The binder covered a long, mostly helical surface of the flagellar protein FliT from Methylophaga lonarensis, where nonpolar patches flank a more polar stretch. All structures and binding effects described here were computed, not measured.

Target sequence: MSLMSELKKTIGQGIALSERLIQIAEQGDWEVFQKLEPQRQALVKQLDVSTVDPDEVTQVREGLAQLISLNEQLEQLCQSQRTELLQQLQLLKKSDKARKAYQE

Starting minibinder: MTAEEAEELLRKLENPEELSPEEIAEMDRKVAEFYRNGVKAIEEIAESNRKIILARLILIRRLLNGDEGSEEEEKIIEAAA

Co-folded model of the target and the binder:
């Protein structure tokens, strides 16, 4: 009874934290993301499905699928945002170079 | 510095006529540092996401379902080892 309730609770907490982290990543606040990511790692390490009640297997399976899907969304955000940040760095370097050439 | 603060600096740089050359250079350096720190953070997060979280979630799903995984999933798990 309590162990099954704890598993569903941990999965729910993991989903909520993953959704929060996606929002933080979309806002570009990667330092905040790094501070919270250890909590997500700890929740995932707590997951233990060896004693799942057959009555709850479907809900647990759905929760795990959602966690995996959110993790894949985070991976896609990481790839696109890294590319965007590198592009912005290149633009800043070109702008700074043009300004210095004008001043010289 | 936060993303909101970086956006504010970029907005000020859109009107450089109100800024000294020294102010422009300082704002450029701060924004560049913010972007560089963001890239480094993203690279660390992506590694942790793949090696610690995704690999473990896949193994737990297999345990629950009793499945063998795909070739792609095996590569993720091996990379986490």
């Amino acid at each position: 009874m309590s162990l099954m309730s704890e598993l569903k609770k941990t999965i729910g907490q993991g989903i909520a934290l993953s959704e929060r982290l996606i929002q933080i990543a979309e806002q570009g606040d990667w330092e905040v993301f790094q501070k919270l990511e250890p909590q997500r790692q700890a929740l995932v390490k707590q997951l233990d499905v060896s004693t799942v009640d057959p009555d709850e297997v479907t809900q647990v399976r759905e929760g795990l699928a959602q966690l995996i899907s959110l993790n894949e969304q985070l991976e896609q955000l990481c790839q696109s945002q890294r590319t965007e940040l590198l592009q912005q760095l290149q633009l800043l370097k070109k702008s700074d170079k043009a300004r210095k050439a004008y001043q010289e | 510095m936060t993303a909101e603060e970086a956006e504010e600096l970029l907005r000020k740089l859109e009107n450089p006529e109100e800024l000294s050359p020294e102010e422009i250079a300082e704002m450029d350096r701060k924004v560049a540092e913010f972007y560089r720190n963001g890239v480094k953070a993203i690279e660390e997060i992506a590694e942790s996401n793949r090696k610690i979280i995704l690999a473990r979630l896949i193994l737990i799903r297999r345990l629950l379902n009793g499945d063998e995984g795909s070739e792609e999933e095996e590569k993720i798990i091996e990379a986490a080892a």

The binder's second helix made nearly all the contacts. Its early turns lay against target Leu85, Leu89, Leu92 and Arg99, its middle crossed target Trp30, Arg40 and Asn71, and its far end met target Val44, Leu47, Val49 and Leu64. Each variant was compared with the parent, the best design up to that point, which was initially the starting sequence. Mutations always refer to the binder.

## Variant 1

The binder bearing Ile24 to Gln, Ala41 to Glu and Ile52 to Leu was predicted to engage the target far less tightly than the parent. Gln24 lost the packing of isoleucine against target Arg99, and Leu52 only grazed target Gln41, while Glu41 still lay against target Gln34. Thinner nonpolar packing may have contributed.

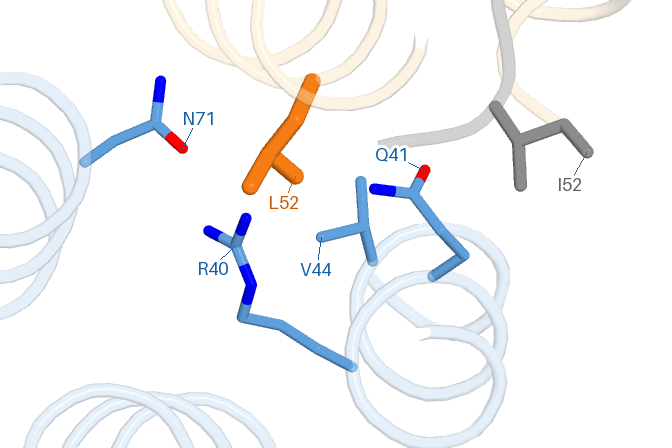
Ile52 to Leu near target Arg40, Gln41, Val44 and Asn71, with the old side chain overlaid in gray, the new one orange and target residues blue. In every panel, a dashed line is a polar contact in that particular model; only those that persist from model to model count as bonds in the text.

## Variant 2

With Tyr35 to Glu and Leu64 to Tyr, the predicted hold on the target loosened greatly. The binder could not be placed reliably. In the parent, Tyr35 covered target Leu85, Gln88 and Leu89, and Leu64 fitted against target Val49, Val60 and Arg61. A charge on the first patch or a bulky ring on the second could have been responsible.

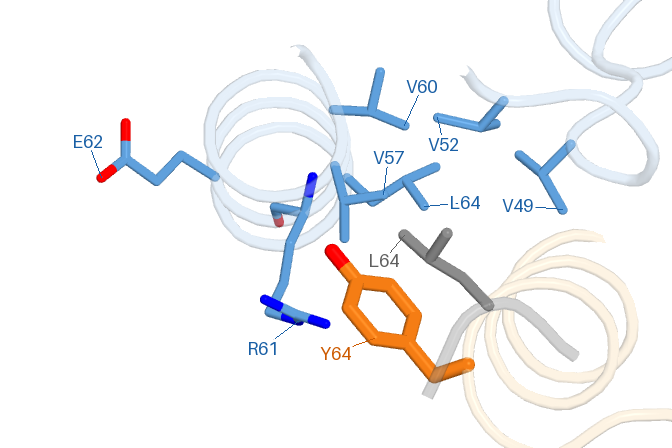
Leu64 to Tyr, overlaid on the parent's pose, near target Val49, Val60 and Arg61.

## Variant 3

When Gly38 to Asp, Arg50 to Gly and Ile60 to Val were applied, modelled binding weakened. Val60 kept its partners, target Leu47, Val49 and Leu64. Asp38 met target Trp30, and the Gly50 backbone hydrogen-bonded to target Asn71. However, binder Ser48 and Asn49 lost hydrogen bonds to target Gln41 and Arg40, respectively. Glycine also tends to destabilize helices, which may have mattered.

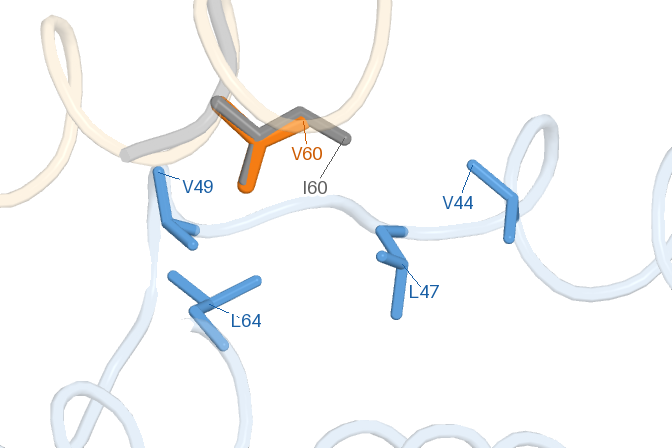
Ile60 to Val beside target Val44, Leu47, Val49 and Leu64.

## Variant 4

In the variant with Ile42 to Met, Glu43 to Asp and Ile53 to Asp, predicted recognition of the target was much poorer. Met42 kept most of its packing but left target Gln81, and Asp43 preserved the salt bridge to target Arg82. Asp53 traded packing on target Arg40, Gln41 and Val44 for a hydrogen bond to target Asn71. Binder Leu57 also left target Val44 and Leu67, so lost nonpolar contact was a plausible cause.

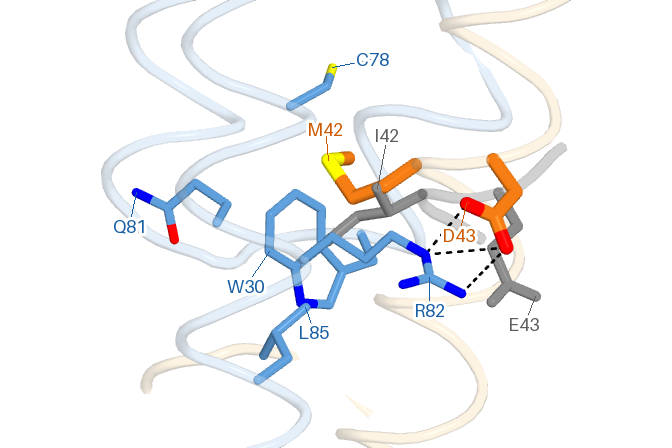
Ile42 to Met and Glu43 to Asp near target Trp30, Cys78 and Arg82.

## Variant 5

With Met1 to Asn and Ala3 to Tyr, the binder was expected to bind less avidly. Met1 had brushed target Glu31, and the Ala3 backbone had hydrogen-bonded to target Asp29. Neither replacement kept a stable contact, suggesting that this edge of the interface contributed something.

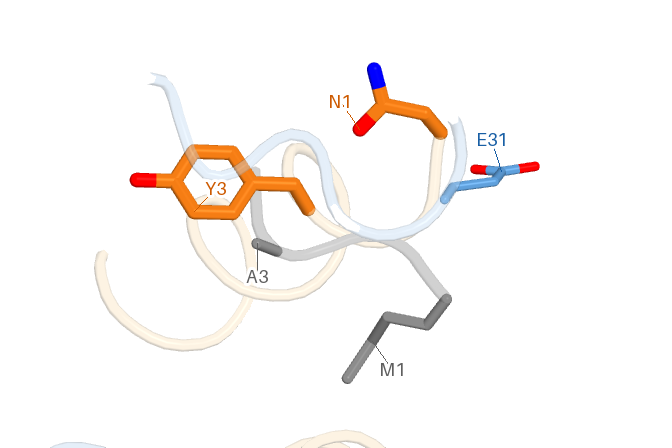
Ala3 to Tyr and Met1 to Asn near target Glu31, with the parent overlaid.

## Variant 6

Ala3 to Ser, Ile42 to Val and Asn65 to Leu were together computed to destabilize binding. Ser3 lost the backbone bond to target Asp29, and the shorter Val42 no longer reached target Gln81. Leu65 rested on target Arg61 but could not reproduce asparagine's hydrogen bond to it. These small losses may have added up.

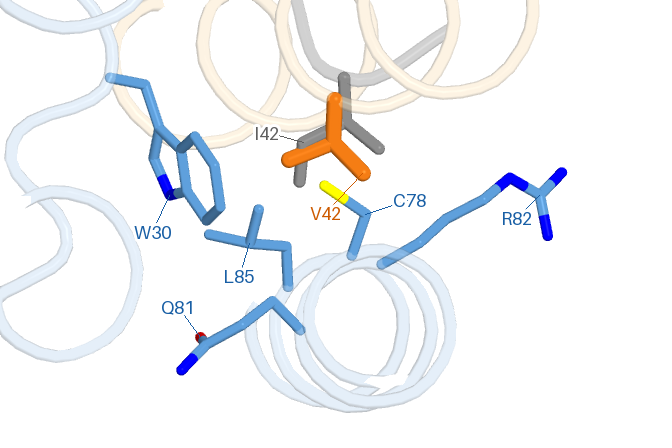
Ile42 to Val near target Trp30, Cys78, Gln81 and Arg82.

## Variant 7

The binder bearing Ile24 to Gln and Arg56 to Lys was predicted to engage the target much less tightly. Gln24 still touched target Arg99. Arg56 had hydrogen-bonded to the backbone of target Val44, Lys45 and Leu47, whereas Lys56 merely packed against that valine. Lysine keeps the charge but lacks arginine's broad array of hydrogen-bond donors, a possible source of the loss.

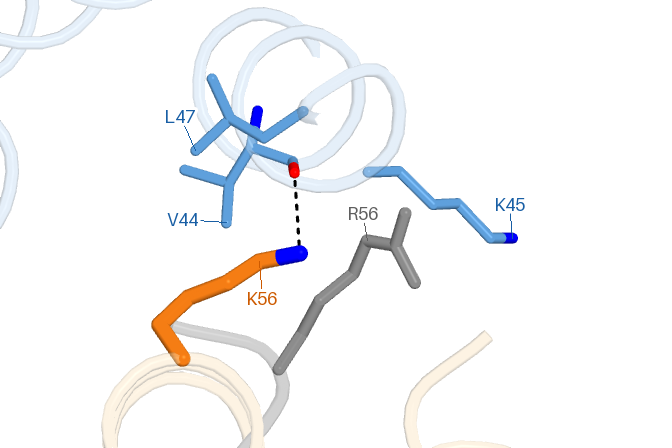
Arg56 to Lys beside target Val44, Lys45 and Leu47.

## Variant 8

With Ile42 to Met and Arg50 to Gln, the modelled hold loosened. The binder adopted a different pose. Met42 moved from the site around target Trp30 and Arg82 toward target Leu74 and Glu75, while Gln50 left the vicinity of target Glu75 for target Trp30, Glu31 and Gln34. The rearrangement obscured each mutation's own effect.

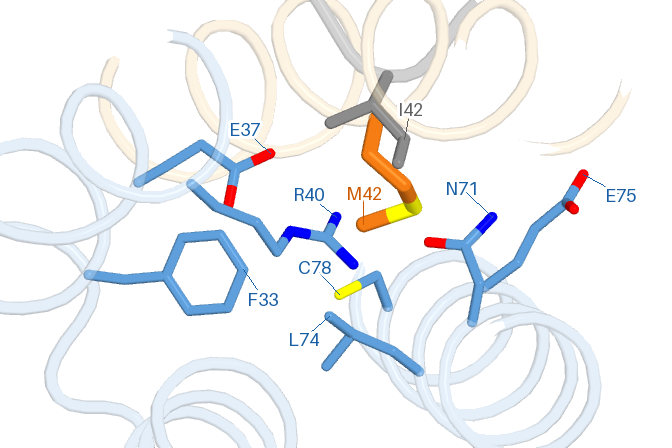
Ile42 to Met near target Leu74, Glu75 and Cys78, with the parent overlaid.

## Variant 9

When Arg50 to Tyr and Ile53 to Asp were applied, predicted binding stayed about the same. Tyr50 hydrogen-bonded to target Glu37 and packed against target Arg40, Leu74 and Glu75, where arginine had made little contact. Asp53 formed a salt bridge with target Arg40 but sat near the like-charged target Glu37. Aspartate was therefore tolerable here, unlike in variant 4, perhaps because the ring compensated. The parent was retained.

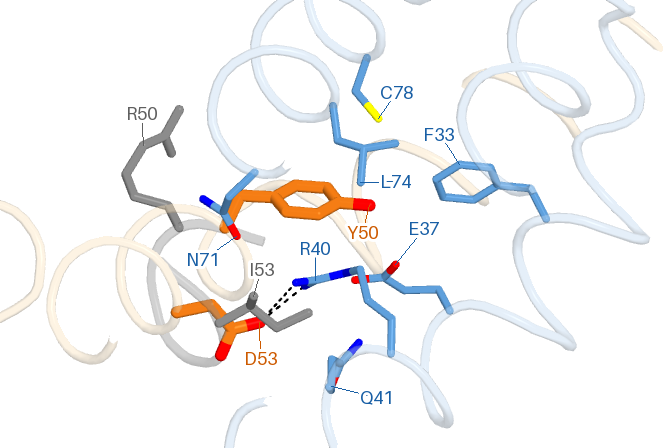
Ile53 to Asp and Arg50 to Tyr near target Glu37, Arg40 and Leu74.

## Variant 10

In the variant with Asn49 to Tyr, Leu54 to Val and Leu64 to Lys, computed recognition was far poorer. No dependable pose emerged. Asn49 had hydrogen-bonded to target Arg40 and Asn71, and Leu54 had only skimmed target Ile68 and Asn71. Lys64 would have brought a positive charge to target Val49, Val60 and Arg61, a likely mismatch, though the effects could not be separated.

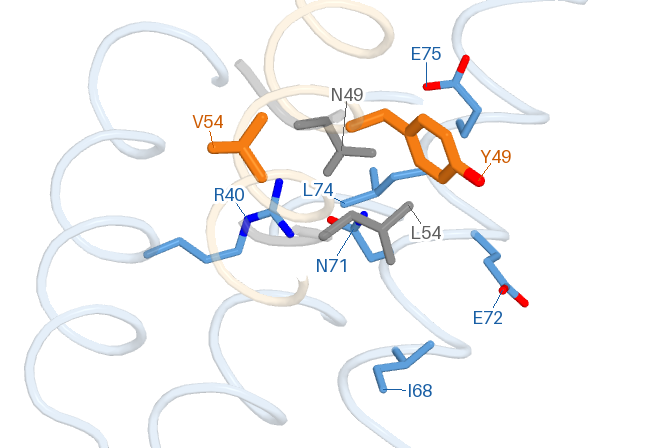
Asn49 to Tyr and Leu54 to Val, overlaid on the parent's pose, near target Arg40, Ile68 and Asn71.

## Variant 11

With Ile24 to Asp, Ala32 to Met and Ile52 to Tyr, the binder was expected to bind less avidly. Asp24 replaced packing on target Arg99 with a salt bridge, and Met32 reached target Leu89, Leu92 and Lys93. Tyr52 left target Gln41 and scarcely met target Val44. The new contacts apparently did not make up for losing the isoleucines.

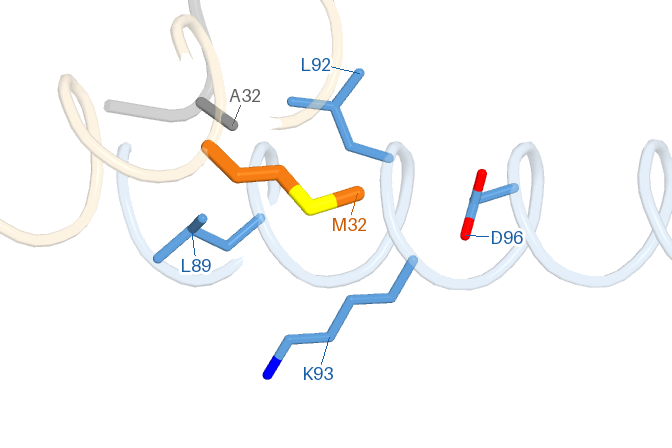
Ala32 to Met beside target Leu89, Leu92 and Lys93.

## Variant 12

Val39 to Thr, Ala41 to Val and Arg56 to Ile were together predicted to destabilize binding severely. The binding arrangement became uncertain. Threonine put a hydroxyl where Val39 had met target Leu85 and Leu86, valine added bulk beside target Gln34, and isoleucine could not supply arginine's hydrogen bonds to the target backbone. Which change mattered most was unresolved.

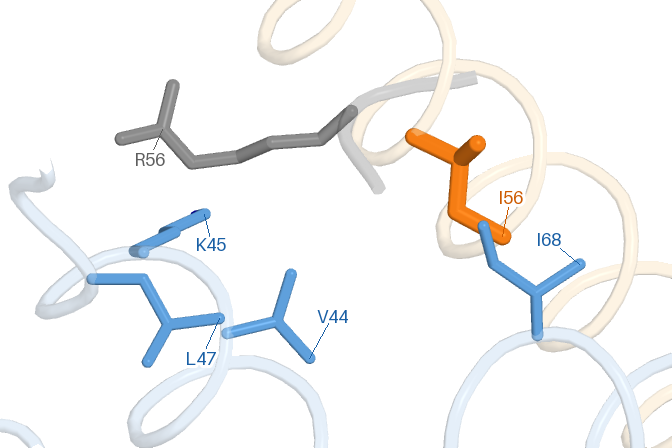
Arg56 to Ile, overlaid on the parent's pose, near target Val44, Lys45 and Leu47.

## Variant 13

The binder bearing Asp28 to Glu and Val39 to Ile was predicted to engage the target more tightly than the parent. The longer Glu28 reached target Leu92 and kept the salt bridge to target Arg99, although it remained near the negative target Asp96. Ile39 offered a larger nonpolar side chain to target Leu85 and Leu86. Each added a carbon without changing chemical character, which probably improved the fit. This variant became the parent.

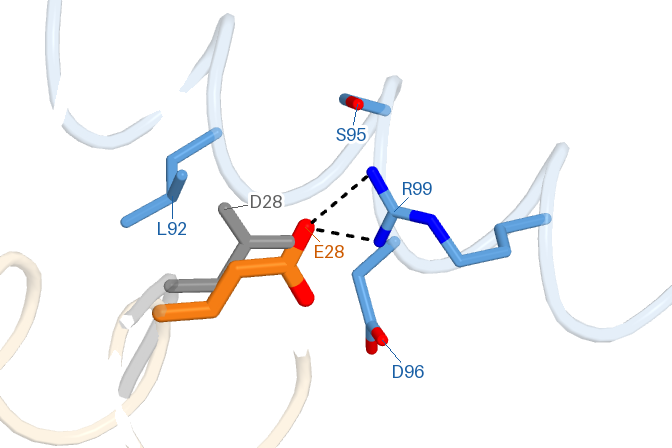
Asp28 to Glu near target Leu92, Asp96 and Arg99.

## Variant 14

With Ala32 to Ile, Glu43 to Arg and Ile53 to Leu, the computed hold loosened sharply. No pose could be trusted. Arg43 put a positive charge where glutamate had paired with target Arg82, making repulsion a reasonable suspect. Added bulk near target Leu89 and Leu92, or altered branching against target Val44, could also have contributed.

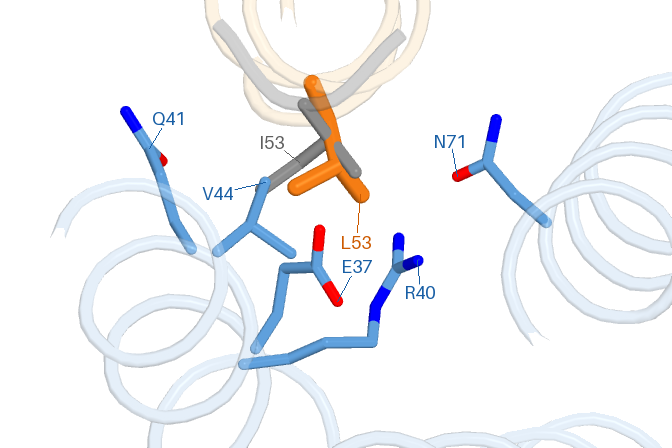
Ile53 to Leu near target Arg40, Gln41 and Val44.

## Variant 15

When Ala3 to Arg, Ser48 to Gln and Ile52 to Pro were applied, predicted binding weakened. Arg3 exchanged contacts with target Gly28 and Asp29 for a hydrogen bond to the backbone of target Glu26. Gln48 lost serine's hydrogen bond to target Gln41, and Pro52 lost the packing on that residue. Proline may also have distorted the binding helix.

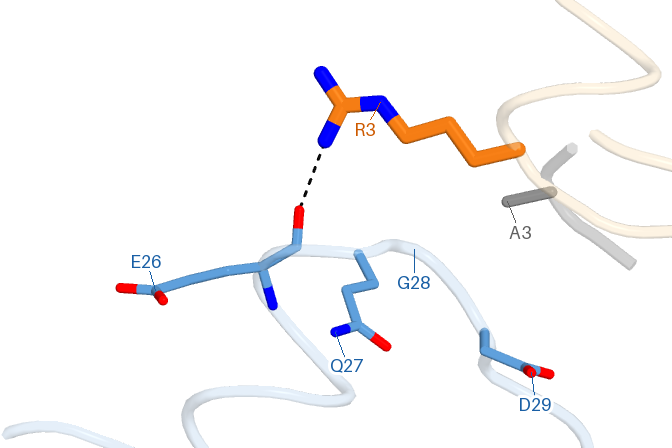
Ala3 to Arg near target Glu26, Gly28 and Asp29.

## Variant 16

In the variant with Ala3 to Met and Arg56 to Ile, predicted recognition was essentially intact. Met3 packed on target Gly28 and Asp29. Ile56 left target Val44 and Lys45 for the nonpolar target Leu64, Leu67 and Ile68, and neighbouring contacts shifted. New packing may have offset the lost hydrogen bonding, so Arg56 was not indispensable in this background. The parent stayed unchanged.

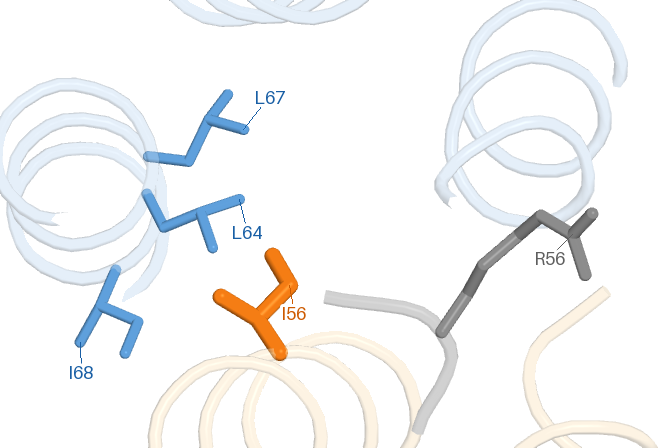
Arg56 to Ile beside target Leu64, Leu67 and Ile68, with the parent overlaid.

## Variant 17

With Ile42 to Asp, Asn49 to Met and Ile53 to Glu, the binder was expected to bind far less avidly. It shifted to another pose. Asp42 paired with target Arg40 but lay near the acidic target Glu37 and Glu75, Met49 took over much of Ile42's former site around target Trp30, and Glu53 hardly met the target. Charging two packing positions probably disfavored the original arrangement.

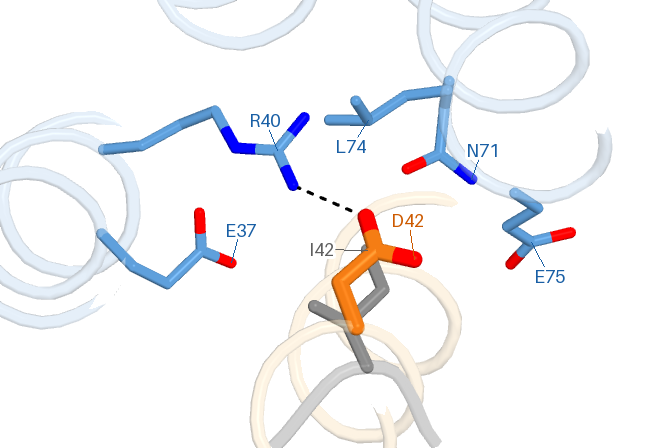
Ile42 to Asp near target Glu37, Arg40 and Glu75, with the parent overlaid.

## Variant 18

Pro21 to Leu and Ile60 to Phe were together computed to be roughly neutral for binding. Leu21 settled against target Gln103, which proline had only brushed. Phe60 kept isoleucine's partners and also reached target Leu7, Asp48 and Val60. The patch seemed to have room for a ring, but the contacts did not explain the lack of gain. Neither mutation was carried forward.

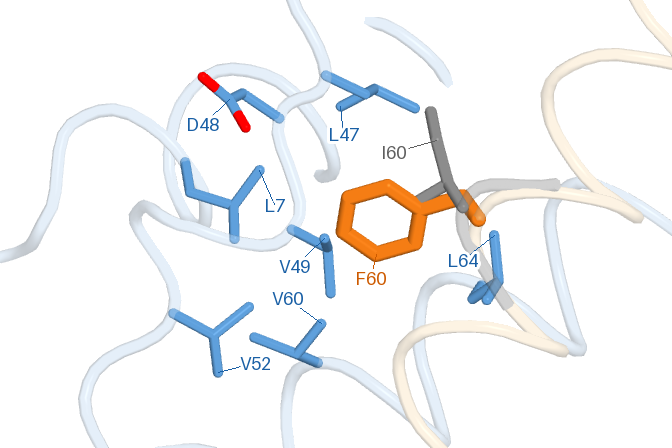
Ile60 to Phe among target Leu7, Leu47, Val49, Val60 and Leu64.

## Variant 19

The binder bearing Ala41 to Arg, Asn49 to Tyr and Ile60 to Leu was predicted to engage the target more tightly. Arg41 added a hydrogen bond to target Gln34, and Leu60 kept the same nonpolar partners. Tyr49 gave up the bond to target Arg40 but hydrogen-bonded to target Glu37 and, through its backbone, to target Asn71. It also packed against target Gln41, Leu74, Glu75 and Cys78. A ring with a polar tip plausibly suited this mixed surface, suggesting that its companion mutations had hurt variant 10. All three mutations were kept.

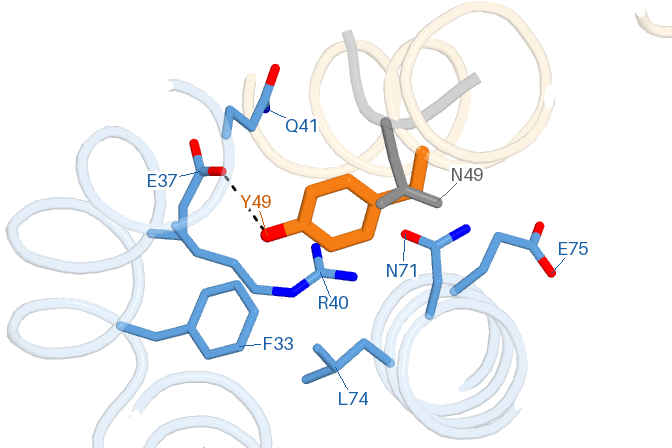
Asn49 to Tyr near target Glu37, Gln41, Asn71, Leu74 and Glu75.

## The resulting design

Variant 19 was the best overall, combining Asp28 to Glu, Val39 to Ile, Ala41 to Arg, Asn49 to Tyr and Ile60 to Leu. It had a confidently modelled interface and was predicted to bind far better than the starting design.

Final sequence: MTAEEAEELLRKLENPEELSPEEIAEMERKVAEFYRNGIKRIEEIAESYRKIILARLILLRRLLNGDEGSEEEEKIIEAAA

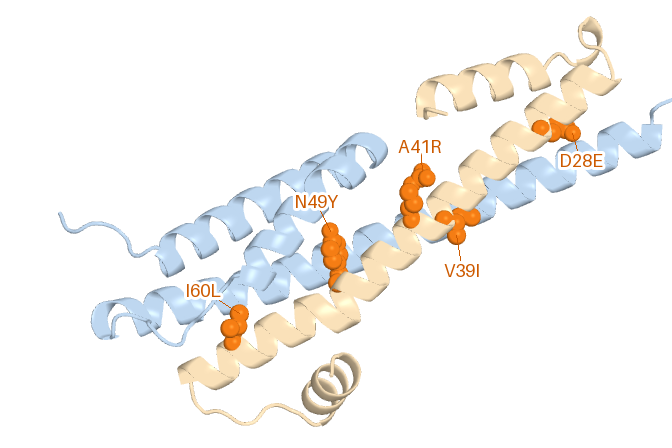
The final complex, with the target pale blue, the binder pale orange and side chains that differ from the start as orange spheres.

## What the predictions favored

No mutation was tested alone, so these preferences remain inferences. The predictions favored a long helix with nonpolar side chains on the target's leucine- and valine-rich patches. Binder Val31, Tyr35 and Ile39 covered the stretch from target Leu85 to Leu92, and Ile42 sat against target Trp30 and Cys78. Binder Ile53, Leu57, Leu60 and Leu64 covered the region around target Val44, Val49 and Leu64.

Elsewhere, the favored binder residues were acids at 28 and 43, facing target Arg99 and Arg82, and hydrogen-bonding side chains at 41 and 48, facing target Gln34 and Gln41. Tyrosine at 49 combined packing with a bond to target Glu37. Arginine at 56 bonded to the target backbone, although isoleucine was tolerated there in one setting.

The predictions argued against charge at binder positions 35, 42 and 64, a positive residue opposite target Arg82, and glycine or proline substitutions in the middle of the binding helix. Every variant that replaced binder Ile24, Ile42, Ile52 or Leu64 fared worse, so those were best left alone.